# Mutations in a minibinder directed at a putative bacterial acetyltransferase

The binder covers a surface of a putative bacterial acetyltransferase formed by its N-terminal strand, a nearby helix and the loop leading into that helix. All structures and effects on binding described here are computational predictions, not measurements.

Target sequence: MSKDTIVIREIRPEDNAQLEAVIRACFHEFKIPLKGTAYEDPETKQMYESYQNENDIYYVIESNGEILGGAGVKPLRDFDGNICELQKMYFSPKVRGKGIGKQLFETCLNVAKELGFEKCYLESAPQLKAAIHIYESFGFTHLKRSLGNTGHSSCSVWMIKAL

Starting binder, 76 residues: MEEIYLLRLERGYYLVLSPDEDQEKQIEKILEVAGKSPEKKEKILEQLREILKKTGNEKMKKFVERIIRRVEKLEQ

A model of the two together, with the target as the first chain:
Amino acid sequence: MSKDTIVIREIRPEDNAQLEAVIRACFHEFKIPLKGTAYEDPETKQMYESYQNENDIYYVIESNGEILGGAGVKPLRDFDGNICELQKMYFSPKVRGKGIGKQLFETCLNVAKELGFEKCYLESAPQLKAAIHIYESFGFTHLKRSLGNTGHSSCSVWMIKAL
Amino acid sequence: MEEIYLLRLERGYYLVLSPDEDQEKQIEKILEVAGKSPEKKEKILEQLREILKKTGNEKMKKFVERIIRRVEKLEQ
Repeated sequence: MSKDTIVIREIRPEDNAQLEAVIRACFHEFKIPLKGTAYEDPETKQMYESYQNENDIYYVIESNGEILGGAGVKPLRDFDGNICELQKMYFSPKVRGKGIGKQLFETCLNVAKELGFEKCYLESAPQLKAAIHIYESFGFTHLKRSLGNTGHSSCSVWMIKAL
Repeated sequence: MEEIYLLRLERGYYLVLSPDEDQEKQIEKILEVAGKSPEKKEKILEQLREILKKTGNEKMKKFVERIIRRVEKLEQ
């Protein structure tokens, strides 16, 4: 098995199928509820198309044509403020435990700040404990209620950070 | 905690520097970008020099030093 170069890059149209598979596999692996989460989002099948507005960005982790995960940023929907939402942060087991996810997360926060957002919001399932620990380590704090209108009624972890 | 460094090659494109992977393939990608202009060459060197200051990993130090030597030899 060849060990190849790993890159973090903006999503391309040809990534959709592999990225969908990674996202859905994470939901099954961690037993995240399928209803009221990103699993049901139409965006999950068309991730490239879903991040094409000016303040949208989605990065993938790629090695030799294989998509190993990704994360993205959008303006928070239906919220009066200069807040982005970090979204769809999922990783294949093949890339976990190497620090690459943490670097992608930090890259997303840096880009969000460069775009002019004042805060970053995220929602997560409580089953994703390692990810939540990472968010806390970057200065995210817990909220008692969601912000905006994200449509993810089964995500009960809401966090925010000043950028 | 494992040390991971990203090298920004272009807007929205980052190479994960990996001394334990195929080093020549990584160097080839870096040289391809650095050879496009003196500005890109210097931006890459600036990042590599910062990584060299921060890393405590000897494999990473030697790898980054090798990259710097290859990039500095590029003709403009």

The binder's second strand pairs with the target's, with backbone hydrogen bonds from binder G12, Y14 and V16 to target E10, I8 and I6, respectively. Binder I4 and L6 reach the helix at target Q103. Mutations always refer to the binder, and each design is built from the current lead, initially the starting sequence.

## 1. G12N and V16S

The G12N/V16S variant seems, by prediction, to bind far less strongly than the current lead. Loop residue G12 formerly bonds to target E10, and strand residue V16 rests against target I6 and I100. The variant cannot be placed reliably, so its contacts are unknown, and either mutation could be responsible.

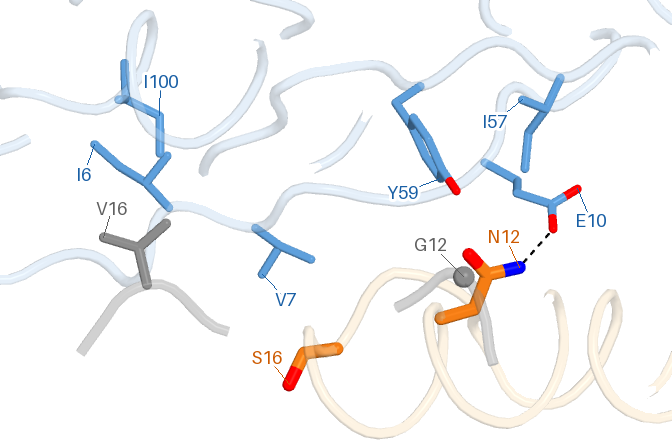
G12N and V16S near target I6, E10, Y59 and I100, with old side chains gray, new ones orange and target residues blue. Dashes in these pictures mark polar contacts in a single prediction; the text counts only contacts that most of the models share.

## 2. G12I

This design carries G12I and is predicted to underperform the current lead by a wide margin. Again, no reliable pose emerges. Glycine may provide the backbone shape or close approach needed to bond with target E10, which a larger residue would hinder.

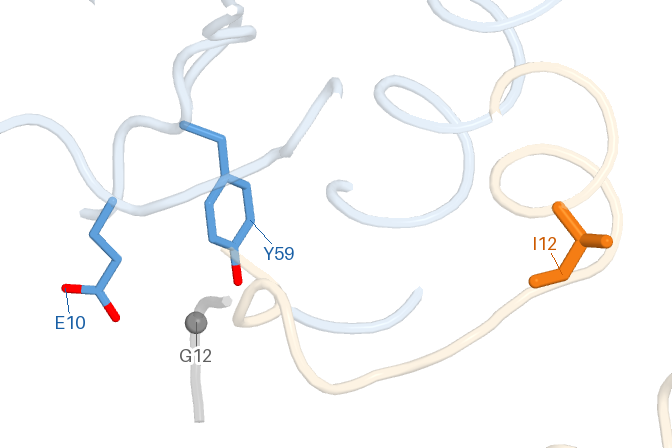
G12I, overlaid on the earlier design's pose, near target E10 and Y59.

## 3. L6N and Y14F

For L6N with Y14F, the computed consequence is that binding holds. On the first strand, N6 exchanges leucine's packing against target I8 and Q103 for a hydrogen bond to target T107. F14 retains tyrosine's contacts with target I8, Y59 and T107, suggesting that the hydroxyl is dispensable. Binder R8 gains a salt bridge to target E114. The starting design remains the lead.

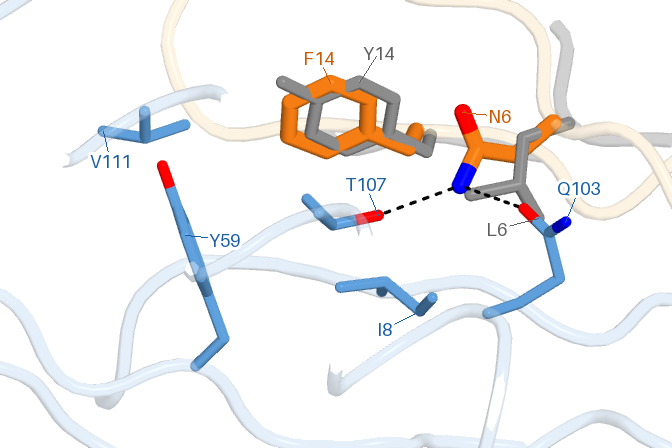
L6N and Y14F with target I8, Y59, Q103 and T107.

## 4. I4T

The predicted interface for I4T is likely better than that of the current lead. In the binder's N-terminal loop, I4 lies against target K98, G99 and Q103. Threonine still touches the latter two, while adding a hydrogen bond to the backbone of target K98 and another from its own backbone to target Q103. A small polar side chain plausibly suits this exposed backbone. I4T is carried forward.

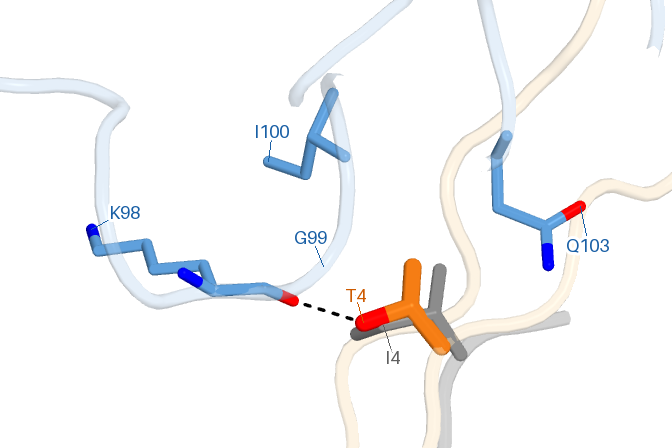
I4T beside target K98, G99, I100 and Q103.

## 5. S18N and K25L

The S18N/K25L variant's modelled affinity probably sinks below that of the current lead. Loop position 18 loses a marginal contact with target I6, while position 25, in the first helix, only grazes target K3 and T5 before and after. These contacts do not explain the decline, and neither mutation is kept.

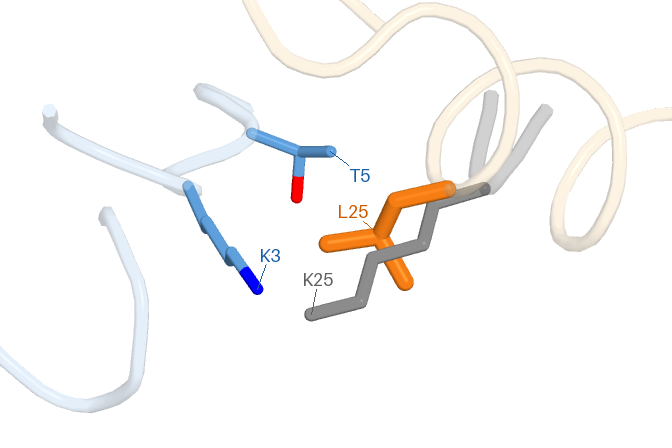
K25L near target K3 and T5.

## 6. L6H

In the prediction, the L6H variant appears to bind much less strongly than the current lead. Histidine replaces packing against target I8 and Q103 with a hydrogen bond to the latter. Binder T4 trades its bond to target K98 for one to target Q103, and binder R8 pairs with target E114. Since asparagine is tolerated in design 3, albeit alongside Y14F, the rigid ring may be more at fault than polarity alone.

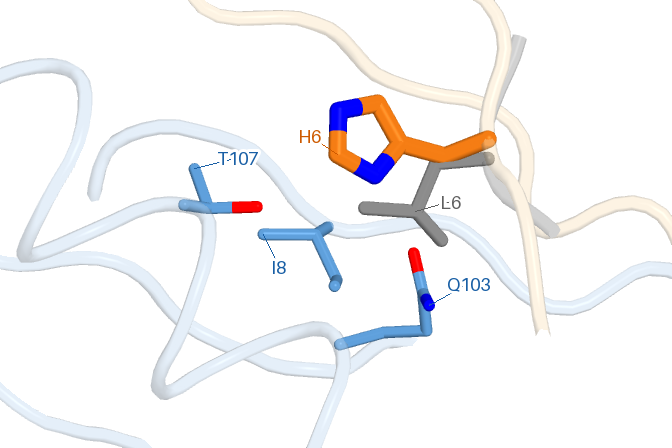
L6H with target I8, Q103 and T107.

## 7. Y14F and E21L

Carrying Y14F and E21L, the binder is expected to outperform the current lead. F14 preserves the strand pairing and ring contacts. In the loop after that strand, E21 only skims target S2, K3 and D4, whereas L21 settles against target I6. Binder D22 gains a backbone hydrogen bond with target K3 and contact with target D4. The added hydrophobic contact may anchor this loop, although neither mutation is tested alone. Both join I4T in the lead.

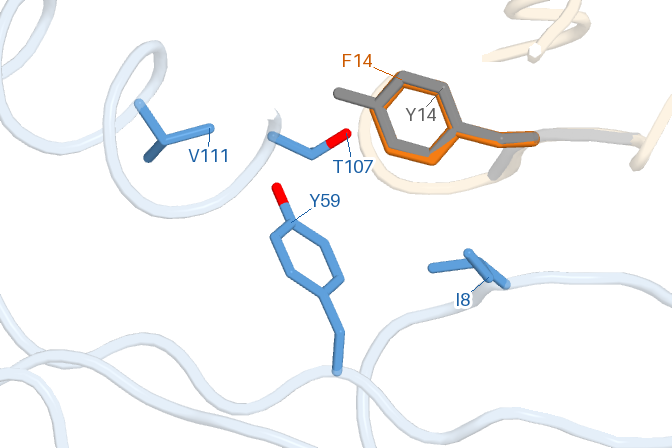
Y14F among target I8, Y59, T107 and V111.

## 8. D20N

With D20N, predicted binding holds at the level of the current lead. This loop position loses only a glancing contact with target K3, so its charge appears to matter little. The lead keeps D20.

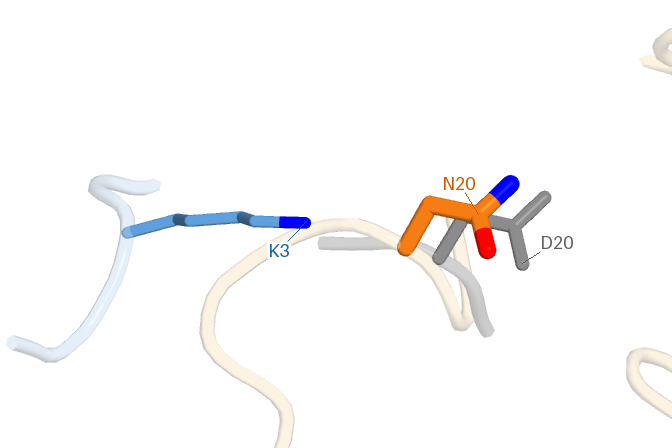
D20N near target K3.

## 9. L6E and D22L

The computed interface for L6E with D22L is likely far worse than that of the current lead. E6 hydrogen-bonds to target Q103 and T107 but leaves target I8, and L22 loses aspartate's hold on target K3 and D4. Among other shifts, binder L21 replaces V16 against target I100, binder K29 leaves target T5, and binder R8 pairs with target E114. A charge beside hydrophobic surface, a loosened loop, or both could account for the loss.

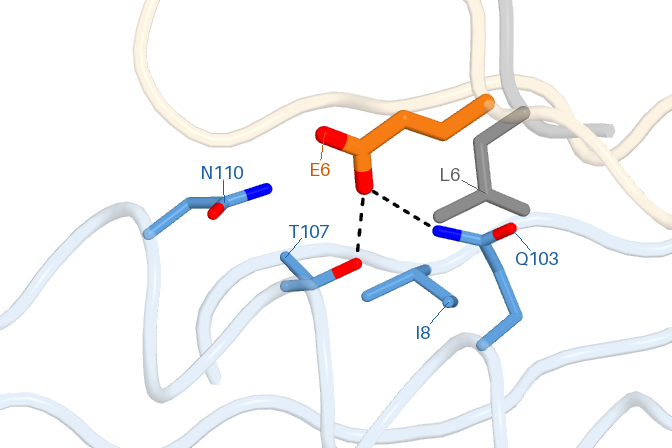
L6E with target I8, Q103, T107 and N110.

## 10. L6M and V16F

The L6M/V16F variant's predicted affinity probably stays level with the current lead. M6 reproduces leucine's contacts. F16 keeps the backbone bond and its packing with target I6 and I100, while touching target Q103 instead of I8. Elsewhere, changes include binder Q26 reaching target T5 and binder Y13 leaving target R9. The patch seems to accept these hydrophobic replacements without benefit, and neither is retained.

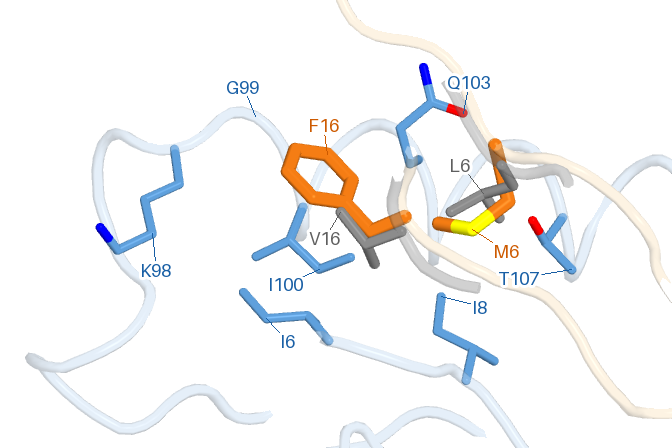
L6M and V16F with target I6, I8, I100 and Q103.

## 11. K29I and N57D

As modelled, the K29I/N57D variant seems to bind about as strongly as the current lead. Helix position 29 largely withdraws from target T5, and loop position 57 has no consistent partner in either form. Binder D22 shifts its backbone bond from target K3 to S2, suggesting some freedom at this edge. The lead is unchanged.

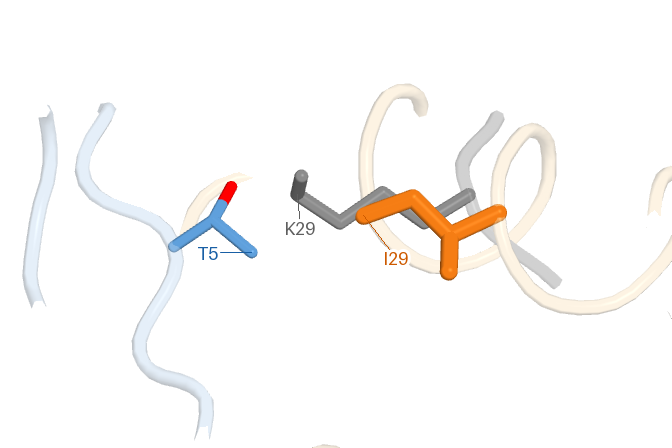
K29I beside target T5.

## 12. E2N

The binder bearing E2N is predicted to match the current lead. Near the binder's N terminus, contact with target K98 gives way to a hydrogen bond to the backbone of target G97. The exchange appears even, and E2 stays.

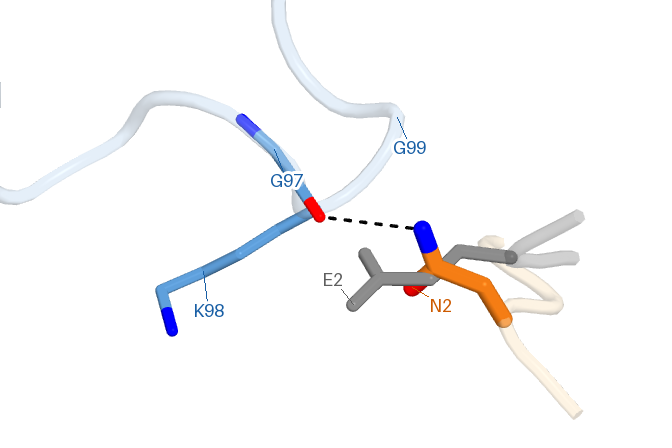
E2N near target G97, K98 and G99.

## 13. Y5H and F14Y

The computed consequence of Y5H with F14Y is that binding holds. Loop position 5 loses a faint contact with target Q103, and Y14 makes the same contacts as F14. This hints that E21L supplies the gain in design 7, although Y5H complicates the comparison. Neither mutation is adopted.

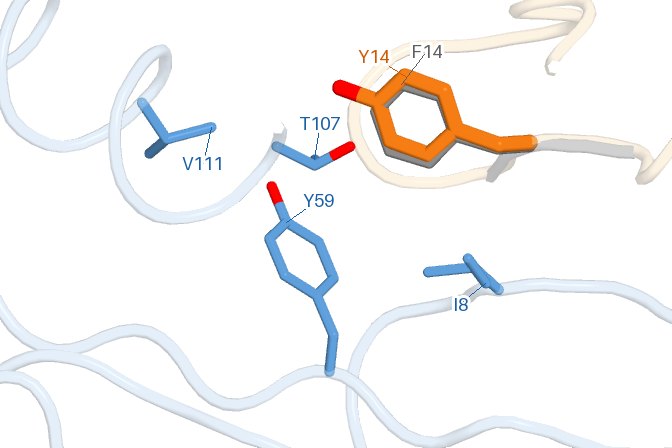
F14Y among target I8, Y59, T107 and V111.

## 14. T4I

The modelled interface for the reversion T4I is likely on a par with that of the current lead. Isoleucine gives up the backbone bond to target Q103 but lies against target G99, I100 and Q103. In this lead, T4 already lacks its bond to target K98, so threonine's earlier advantage may depend on the surrounding sequence. T4 is retained.

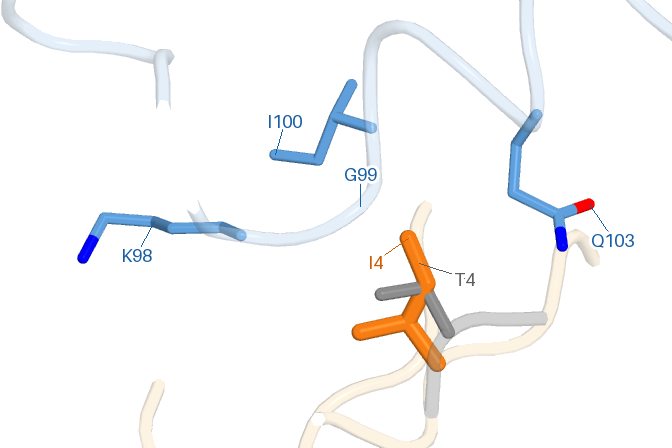
T4I beside target K98, G99, I100 and Q103.

## 15. T4I and G12I

The T4I/G12I variant's predicted affinity probably falls far below that of the current lead. Its position on the target is too uncertain to tell what becomes of the bonds to target Q103 and E10. Since T4I alone is neutral and G12I alone is damaging in design 2, loss of glycine is the likely cause.

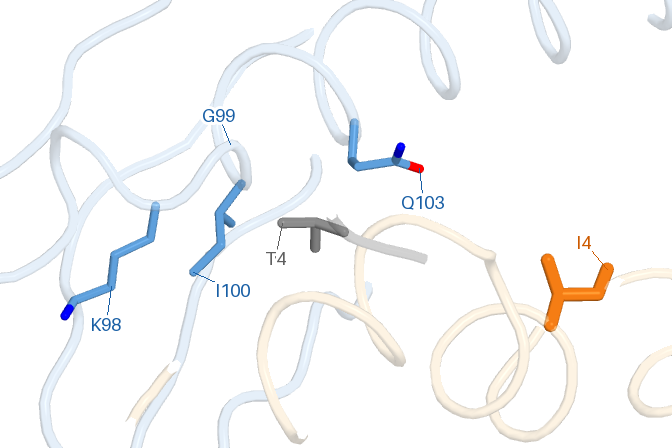
T4I, overlaid on the earlier design's pose, near target K98, G99, I100 and Q103.

## 16. D22E

By prediction, the D22E variant appears to bind about as strongly as the current lead. Glutamate preserves the backbone bond with target K3 and leans on that residue instead of target D4, while binder L21 also reaches target K3. Either acidic side chain seems to fit, and D22 stays.

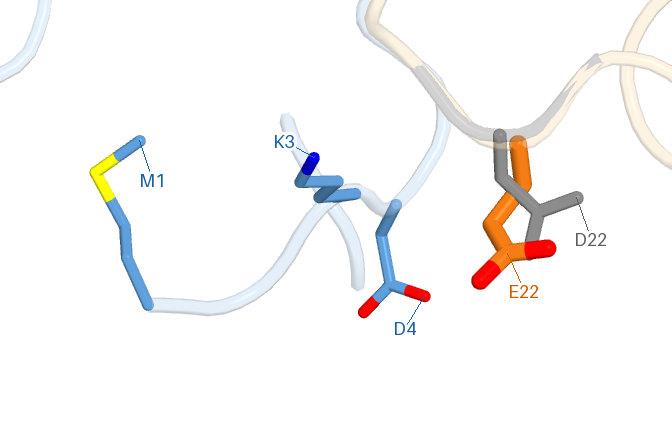
D22E with target M1, K3 and D4.

## 17. E2Y

This design carries E2Y and is expected to match the current lead in binding. Tyrosine rests against target K98 as glutamate does, suggesting that the contact needs no negative charge. The mutation is not kept.

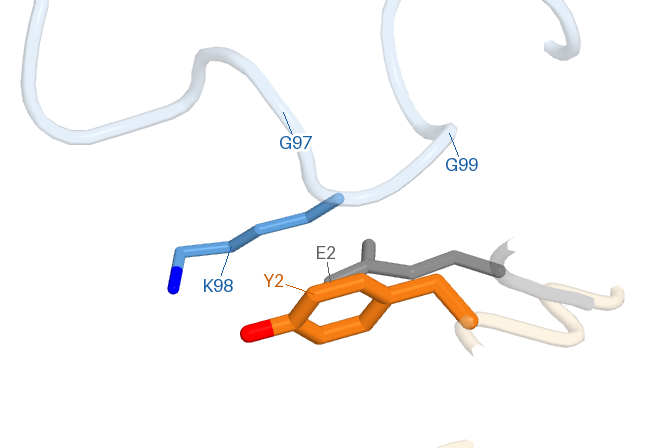
E2Y near target G97, K98 and G99.

## The final design and what the predictions favor

The best design overall is design 7, which carries I4T, Y14F and E21L. Its interface is modelled with confidence, and it is predicted to bind far better than the starting binder.

Final sequence: MEETYLLRLERGYFLVLSPDLDQEKQIEKILEVAGKSPEKKEKILEQLREILKKTGNEKMKKFVERIIRRVEKLEQ

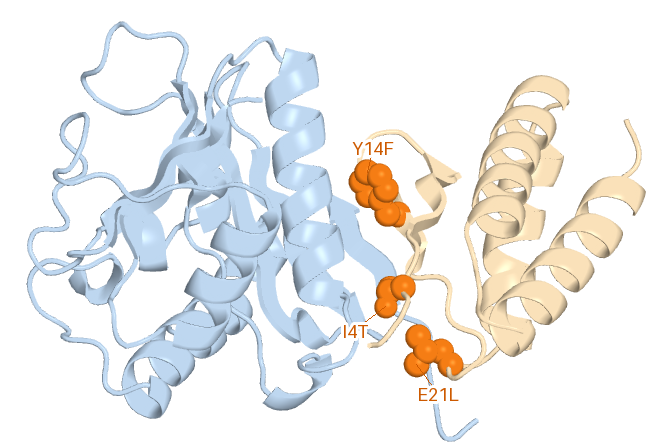
The final complex, with the target pale blue, the binder pale orange and the side chains changed by I4T, Y14F and E21L as orange spheres.

The predictions favor a binder that pairs its backbone with target I6, I8 and E10 and covers the adjacent hydrophobic patch. On the binder, this means glycine at 12, phenylalanine or tyrosine at 14, and a hydrophobic residue at 16. Leucine suits position 6, where methionine and asparagine are also tolerated in double mutants. At the edges, the favored design has leucine at 21 against target I6, an acidic residue at 22 bonded through its backbone to target K3, and threonine at 4, although isoleucine serves equally in the final background. Binder positions 2, 5, 20, 29 and 57 tolerate the substitutions tried.

The predictions argue against replacing binder G12 or placing histidine at 6, and against the pairs L6E/D22L and S18N/K25L. Added polar contacts are an unreliable guide: the salt bridge from binder R8 to target E114 is gained only in designs whose predicted binding stays level or drops sharply.